An antibody approaching this site on the molybdopterin synthase sulfur carrier subunit from Alphaproteobacteria faces a crowded charge pattern. Acidic and basic side chains alternate with a few hydrophobic ones across helices and loops, so a residue that suits one neighbor may repel the next.

Target sequence: MADILYFGRLSDVTGKDSEKLDIPAAITDTAALRRWLDEEKSADGAFLDKSVRLAINNEIVVDPHPVSRSDEIAFMPPVGGG

Starting Fv: VH: EVKLHQSGAELVNPGASVKISCKAPGYLSVSIITEWVKQRPGHGLEWIGEINSKNGKINYNEKFKDKATFTADTSSNTAYMQLSSLTSDDSAVYYCAKSYFVYWGQGTTVTVSS VL: DIELTQSPSSMYASLGERVTITCKASQDINSILNWFQQKPGKSPKTLIYHADELNDGVPSRFSGSGSGQDYSLIISSLEFEDMGIYYCLQLRSKPRTFGGGTKLELK

Predicted structure:
Amino acid sequence: MADILYFGRLSDVTGKDSEKLDIPAAITDTAALRRWLDEEKSADGAFLDKSVRLAINNEIVVDPHPVSRSDEIAFMPPVGGG
Amino acid sequence: EVKLHQSGAELVNPGASVKISCKAPGYLSVSIITEWVKQRPGHGLEWIGEINSKNGKINYNEKFKDKATFTADTSSNTAYMQLSSLTSDDSAVYYCAKSYFVYWGQGTTVTVSS
Amino acid sequence: DIELTQSPSSMYASLGERVTITCKASQDINSILNWFQQKPGKSPKTLIYHADELNDGVPSRFSGSGSGQDYSLIISSLEFEDMGIYYCLQLRSKPRTFGGGTKLELK
């Protein structure tokens, strides 16, 4: 299972700071992951926002980037004021 | 590339109803939202609305709320749009899409006879 | 509703030419914008999602750029199979809205 970390407003959108999720095998990169999570969390585009950066295993990545079912994945919106 | 498969073309009388299906392949079953679009020459593309197959939530474009009805069957990965009280203005090609419009259906042509 | 204005509405271009098509949104859409191509009698094919991400199987001569309200689709070197109509689509807000299209024809 992957460990997903929600920073900033994304913790409000999901109601959690983190969770363990079983990422479906069809979701193989960060771009597909954003679309999947946005639908699953009914987040109304919050995960699709380009200002939200991703880190995989503590390394900042650019979409699309490979994901695995054991990764730690952080969604990091910009710090206040943009 | 594998696409969403829509039901075939319809020729229908004014005042009738039609139901269009959109079947997703197994690997797209992870996408729980199906989008519906109308395309007419001279009118461009119009978003009709969407259905979330997991929780049943529907968002209609206000223009279509009295025209379109969405349903979904998760066991078959199929979404449906019913169009009611058909008029010539409903003659169009209708598309489904999934995963934030990354994947499109092949389109279903509806022709309402005059 | 968010209005998308595409420019130009139609154009002619030569093989090998760099082509730029623009899409202006009536408000900030946070790069939640797709570009798709439609050939006569065919279904739409998404080229670019999230403003600048190339969809699988789309040739690398296609690219997208922009942010905020201003977005562009670029074909670095036009090929014969690129003729068709190009649309932008915003997914920031509901209702989802489409640009009016840009018809691209070979000169």

Structures and the effects of each change were inferred from computational modelling, not measured. HC and LC mark the antibody's heavy and light chains, numbered sequentially, and residues without either label belong to the target.

Trial 1 made LC H50L in CDR-L2, where the histidine only grazed Ala31, Arg35, Leu48 and Lys50. Predicted binding was much weaker, and the starting design was kept. The variant could not be placed reliably on the target. Such faint contacts do not explain the loss, though the ring's shape or polarity may have mattered.

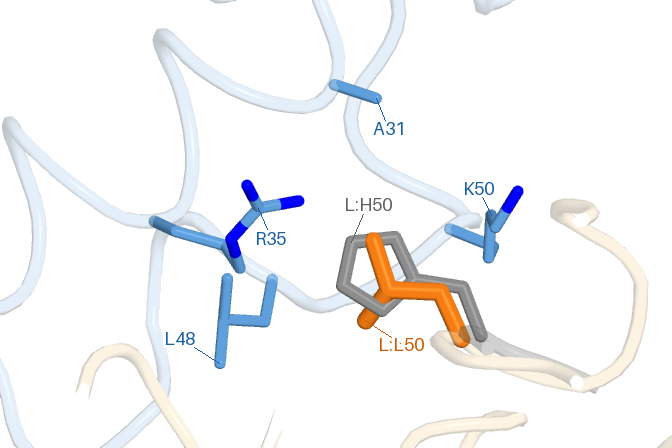
LC H50L with target Ala31, Arg35, Leu48 and Lys50, showing the old side chain in gray, the new in orange and the target in blue. Here and below, any dashes link polar atoms that lie close in one sampled model; the text counts only contacts that most of the models share.

Trial 2 made LC I32R in CDR-L1, replacing an isoleucine that rested against Leu48. Predicted affinity rose, and this became the working design. Arginine kept that contact, while backbone hydrogen bonds appeared from HC Ile33 to Glu39 and from LC His50 to Lys50. Its long stem could plausibly stand in for isoleucine while bringing positive charge to an acidic loop.

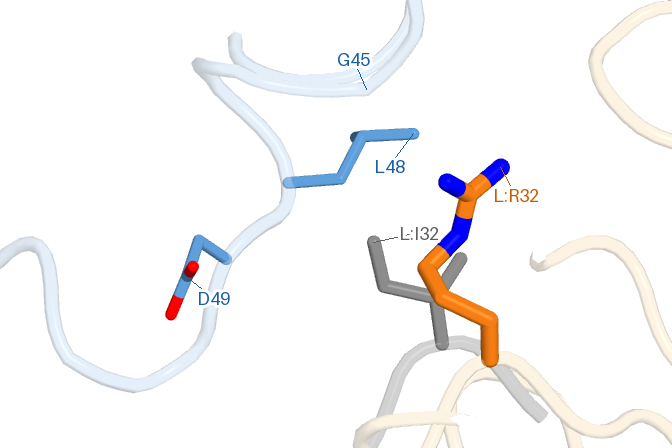
LC I32R with target Gly45, Leu48 and Asp49.

Trial 3 paired HC I32P with LC R96Y. The CDR-H1 isoleucine lay against Glu39 and hydrogen-bonded to it through its backbone; the CDR-L3 arginine had no consistent partner. The pair was expected to hurt binding and was dropped. Proline still touched Glu39, but both its backbone bond and that of HC Ile33 were gone, and LC Tyr96 found no partner. Proline's missing amide hydrogen is a plausible cause, although neither change was isolated.

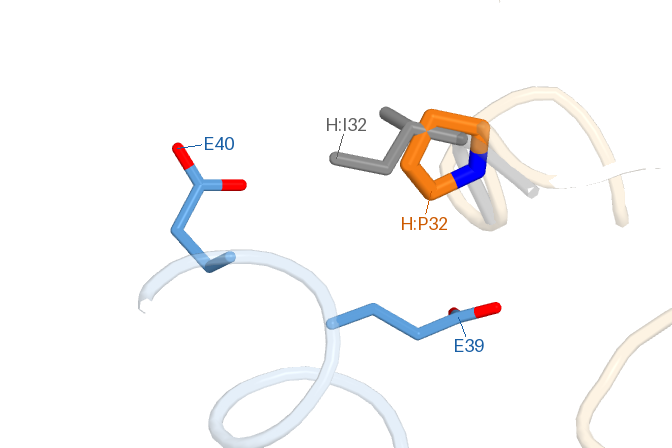
HC I32P with target Glu39 and Glu40.

Trial 4 tried HC S99D in CDR-H3, where serine hydrogen-bonded to Arg35. Predicted affinity was essentially unchanged, so serine stayed. Aspartate formed a salt bridge with Arg35, but HC Ile33 lost its bond to Glu39. That loss, or the cost of desolvating a carboxylate, may have offset the new pairing.

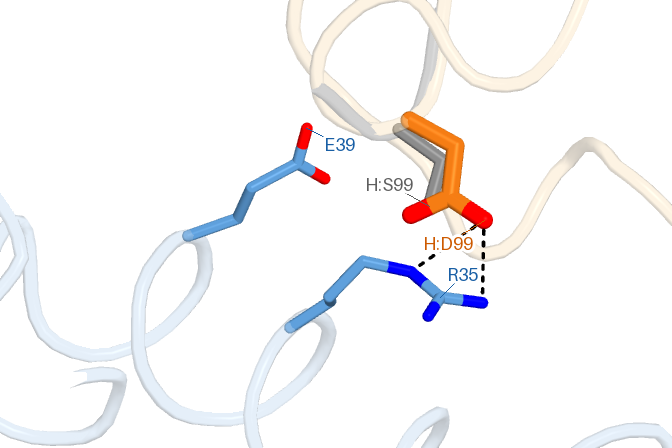
HC S99D with target Arg35 and Glu39.

Trial 5 made HC Y100H. This CDR-H3 tyrosine nestled among Arg35, Asp38, Glu39 and Leu48 and hydrogen-bonded to Asp38. The change was computed to be unfavorable and was discarded. Histidine touched the same residues but lacked the Asp38 bond, probably because it could not match the reach of the tyrosine hydroxyl.

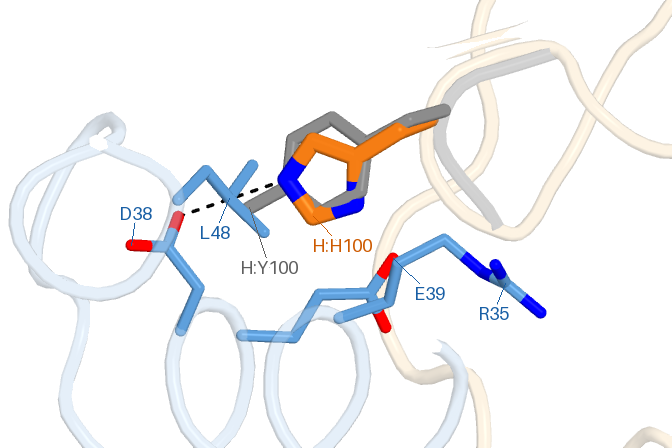
HC Y100H with target Arg35, Asp38, Glu39 and Leu48.

Trial 6 lengthened a CDR-L2 side chain with LC D52E, at an aspartate salt-bridged to Lys50. Predicted affinity fell, so aspartate remained. Glutamate kept the bridge, but LC His50 lost its backbone bond to Lys50, suggesting that the extra methylene disturbed the loop's fit.

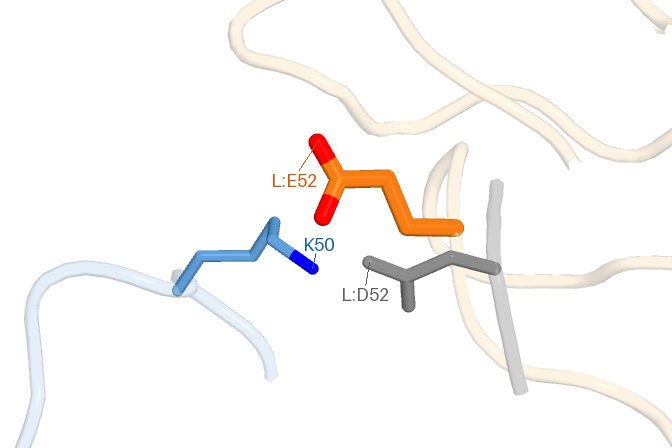
LC D52E with target Lys50.

Trial 7 combined HC N55T with LC E53Y. The CDR-H2 asparagine just brushed Ser42, while the CDR-L2 glutamate paired with Lys50 but sat near the similarly charged Asp63. Together they were expected to enhance affinity, and both entered the working design. Threonine made no lasting contact. Tyrosine spread across Arg34, Leu48, Lys50 and Asp63 and hydrogen-bonded to the Leu48 backbone. Meanwhile, LC Arg32 gained a salt bridge to Asp49 and a bond to the Asp44 backbone, and HC Tyr100 bonded to the Glu39 backbone. Relief of repulsion may have let the interface settle, but the two changes cannot be credited separately.

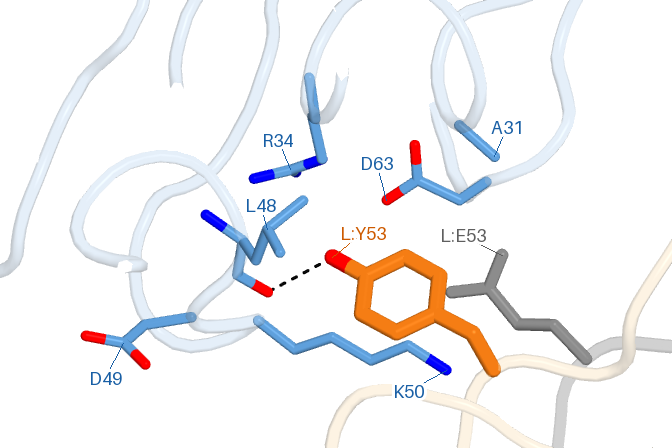
LC E53Y with target Ala31, Arg34, Leu48, Asp49, Lys50 and Asp63.

Trial 8 made HC I32H, at the isoleucine that met Glu39 with both packing and a backbone bond. Predicted binding was far weaker, and the change was rejected. Histidine preserved the backbone bond and added a hydrogen bond to Glu40, but lost the packing. Isoleucine's nonpolar shape therefore seemed to matter more than an extra polar contact.

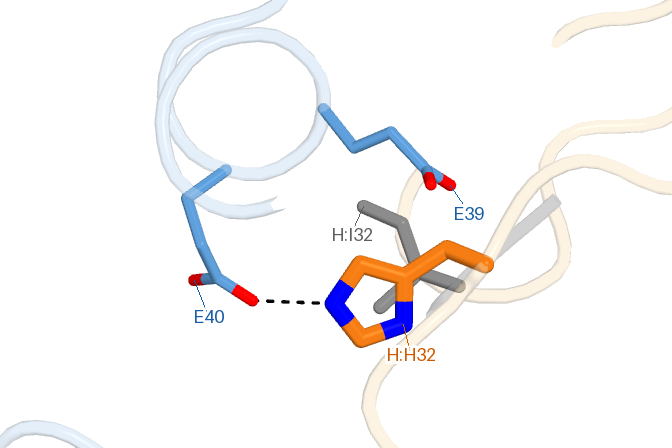
HC I32H with target Glu39 and Glu40.

Trial 9 tested LC Y49K, at a framework tyrosine that by then lay against Arg35 and hydrogen-bonded to it. This was expected to reduce affinity sharply, so tyrosine stayed. No dependable binding orientation emerged. Lysine removed the phenol group and would have put positive charge beside arginine, either of which could be responsible.

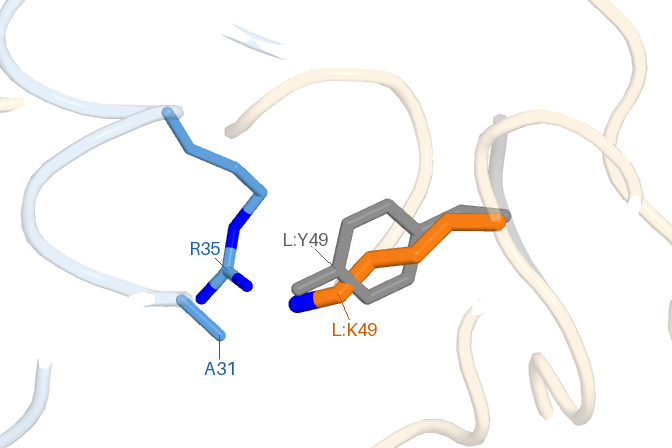
LC Y49K overlaid on the earlier design's pose, with target Ala31 and Arg35.

Trial 10 made LC Y53N, replacing the ring that covered Arg34, Leu48, Lys50 and Asp63 and bonded to the Leu48 backbone. Predicted binding held about level, and the working design kept tyrosine. Asparagine retained the Leu48 bond and Lys50 contact, though LC Asp52 lost its salt bridge. A neutral hydrogen-bonding group apparently counted for more here than aromatic bulk.

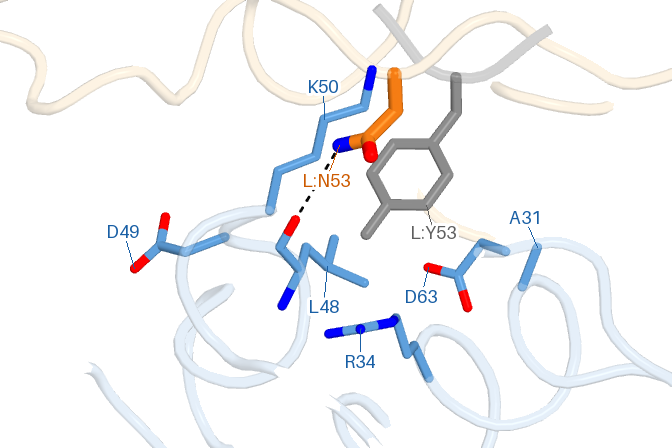
LC Y53N with target Ala31, Arg34, Leu48, Asp49, Lys50 and Asp63.

Trial 11 joined HC I33Y to LC Y49K. The CDR-H1 isoleucine touched Glu39 and bonded to it through its backbone, while the tyrosine engaged Arg35. Predicted affinity fell steeply, and neither change was kept. The complex could not be modelled with confidence. Since LC Y49K had done the same alone, this revealed little about HC I33Y.

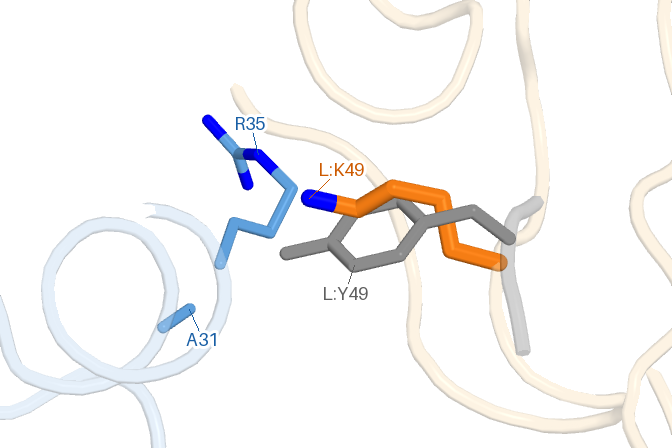
LC Y49K overlaid on the earlier design's pose, with target Ala31 and Arg35.

Trial 12 made LC Y49F, removing only the hydroxyl from the tyrosine that packed against and bonded to Arg35. The change was computed to be highly unfavorable and was dropped. Phenylalanine touched Ala31 and Arg35 without the hydrogen bond, and LC His50 lost contact with Gly45. The ring alone was apparently insufficient.

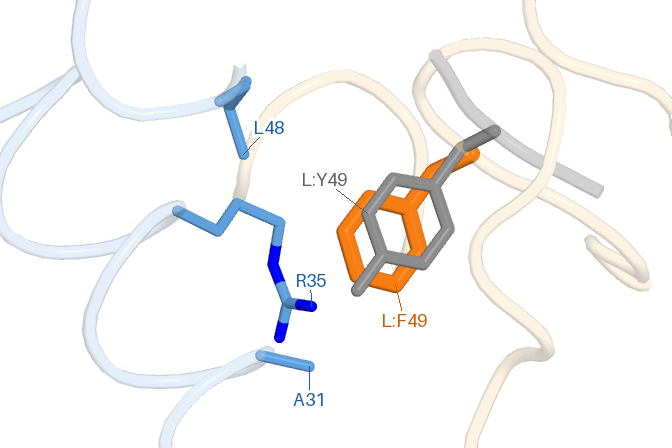
LC Y49F with target Ala31, Arg35 and Leu48.

Trial 13 combined HC S31T, at a CDR-H1 serine hydrogen-bonded to Glu39, with LC Y49N, at the tyrosine holding Arg35. Predicted binding weakened greatly, and the working design stood. Both new residues only skimmed those partners, and the salt bridge from LC Arg32 to Asp49 disappeared. Asparagine was probably too short, consistent with a need for tyrosine here, though threonine may have contributed.

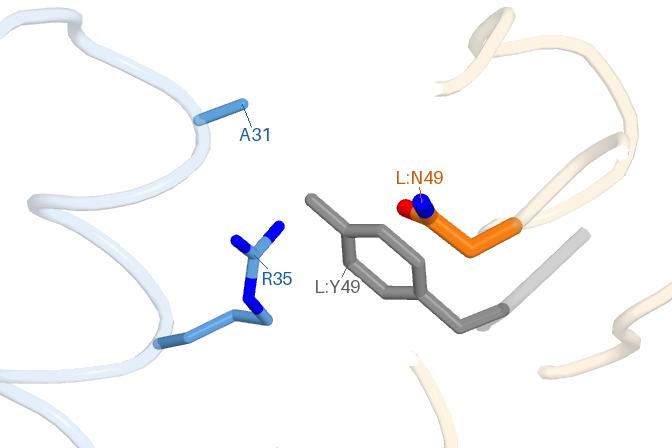
LC Y49N with target Ala31 and Arg35.

Trial 14 made LC H50Y. The histidine now sat against Gly45 and Leu48 and hydrogen-bonded to Asp49. Tyrosine was expected to reduce affinity and was not adopted. It kept the packing, but Asp49 lost both that bond and its bridge to LC Arg32. Given the leucine result too, this spot seemed to prefer a compact polar ring.

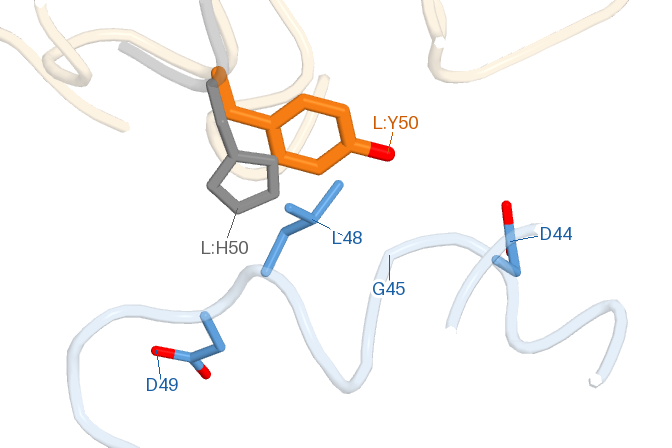
LC H50Y with target Asp44, Gly45, Leu48 and Asp49.

Trial 15 made HC S31F, replacing the serine that hydrogen-bonded to Glu39. Predicted binding was stronger, and the change was carried forward. Phenylalanine settled against Ile27, Arg35 and Trp36. Covering that largely nonpolar patch probably outweighed losing the bonds that the serine and the HC Ile33 backbone had made to Glu39.

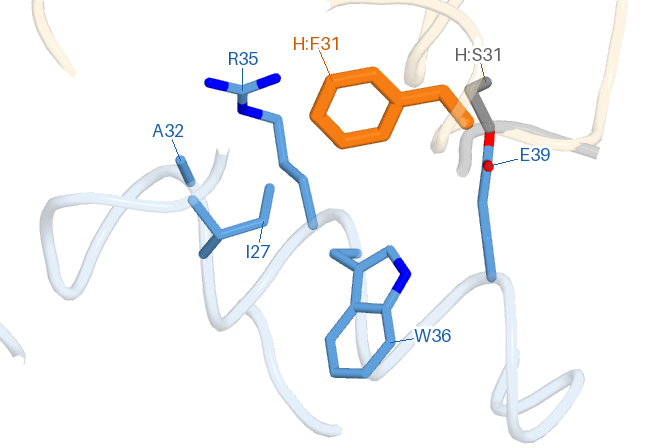
HC S31F with target Ile27, Ala32, Arg35, Trp36 and Glu39.

The best design overall carried HC S31F, HC N55T, LC I32R and LC E53Y. Its interface was modelled confidently, and its predicted binding was far stronger than the starting antibody's.

Final Fv: VH: EVKLHQSGAELVNPGASVKISCKAPGYLSVFIITEWVKQRPGHGLEWIGEINSKTGKINYNEKFKDKATFTADTSSNTAYMQLSSLTSDDSAVYYCAKSYFVYWGQGTTVTVSS VL: DIELTQSPSSMYASLGERVTITCKASQDINSRLNWFQQKPGKSPKTLIYHADYLNDGVPSRFSGSGSGQDYSLIISSLEFEDMGIYYCLQLRSKPRTFGGGTKLELK

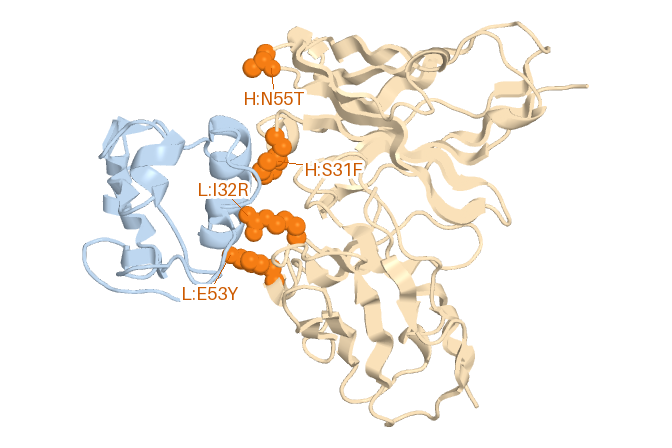
The final complex, with the target pale blue, the antibody pale orange and side chains differing from the start as orange spheres.

Against this target, the predictions favor tyrosines at LC 49 and HC 100, hydrogen-bonding to Arg35 and Asp38 respectively. They also favor isoleucine at HC 32 against Glu39, and a large hydrophobic ring at HC 31 over Ile27 and Trp36. Along the loop from Asp44 to Lys50, they prefer arginine at LC 32 and histidine at LC 50 facing Asp49, the shorter acid at LC 52 for Lys50, and probably a neutral hydrogen-bond donor at LC 53 for the Leu48 backbone.

The predictions argue against removing either anchoring hydroxyl, putting lysine at LC 49 beside Arg35, or trading the packing at HC 32 for a polar contact, and more tentatively against an acid near Asp63. A new salt bridge alone did not guarantee higher predicted affinity, as HC S99D showed.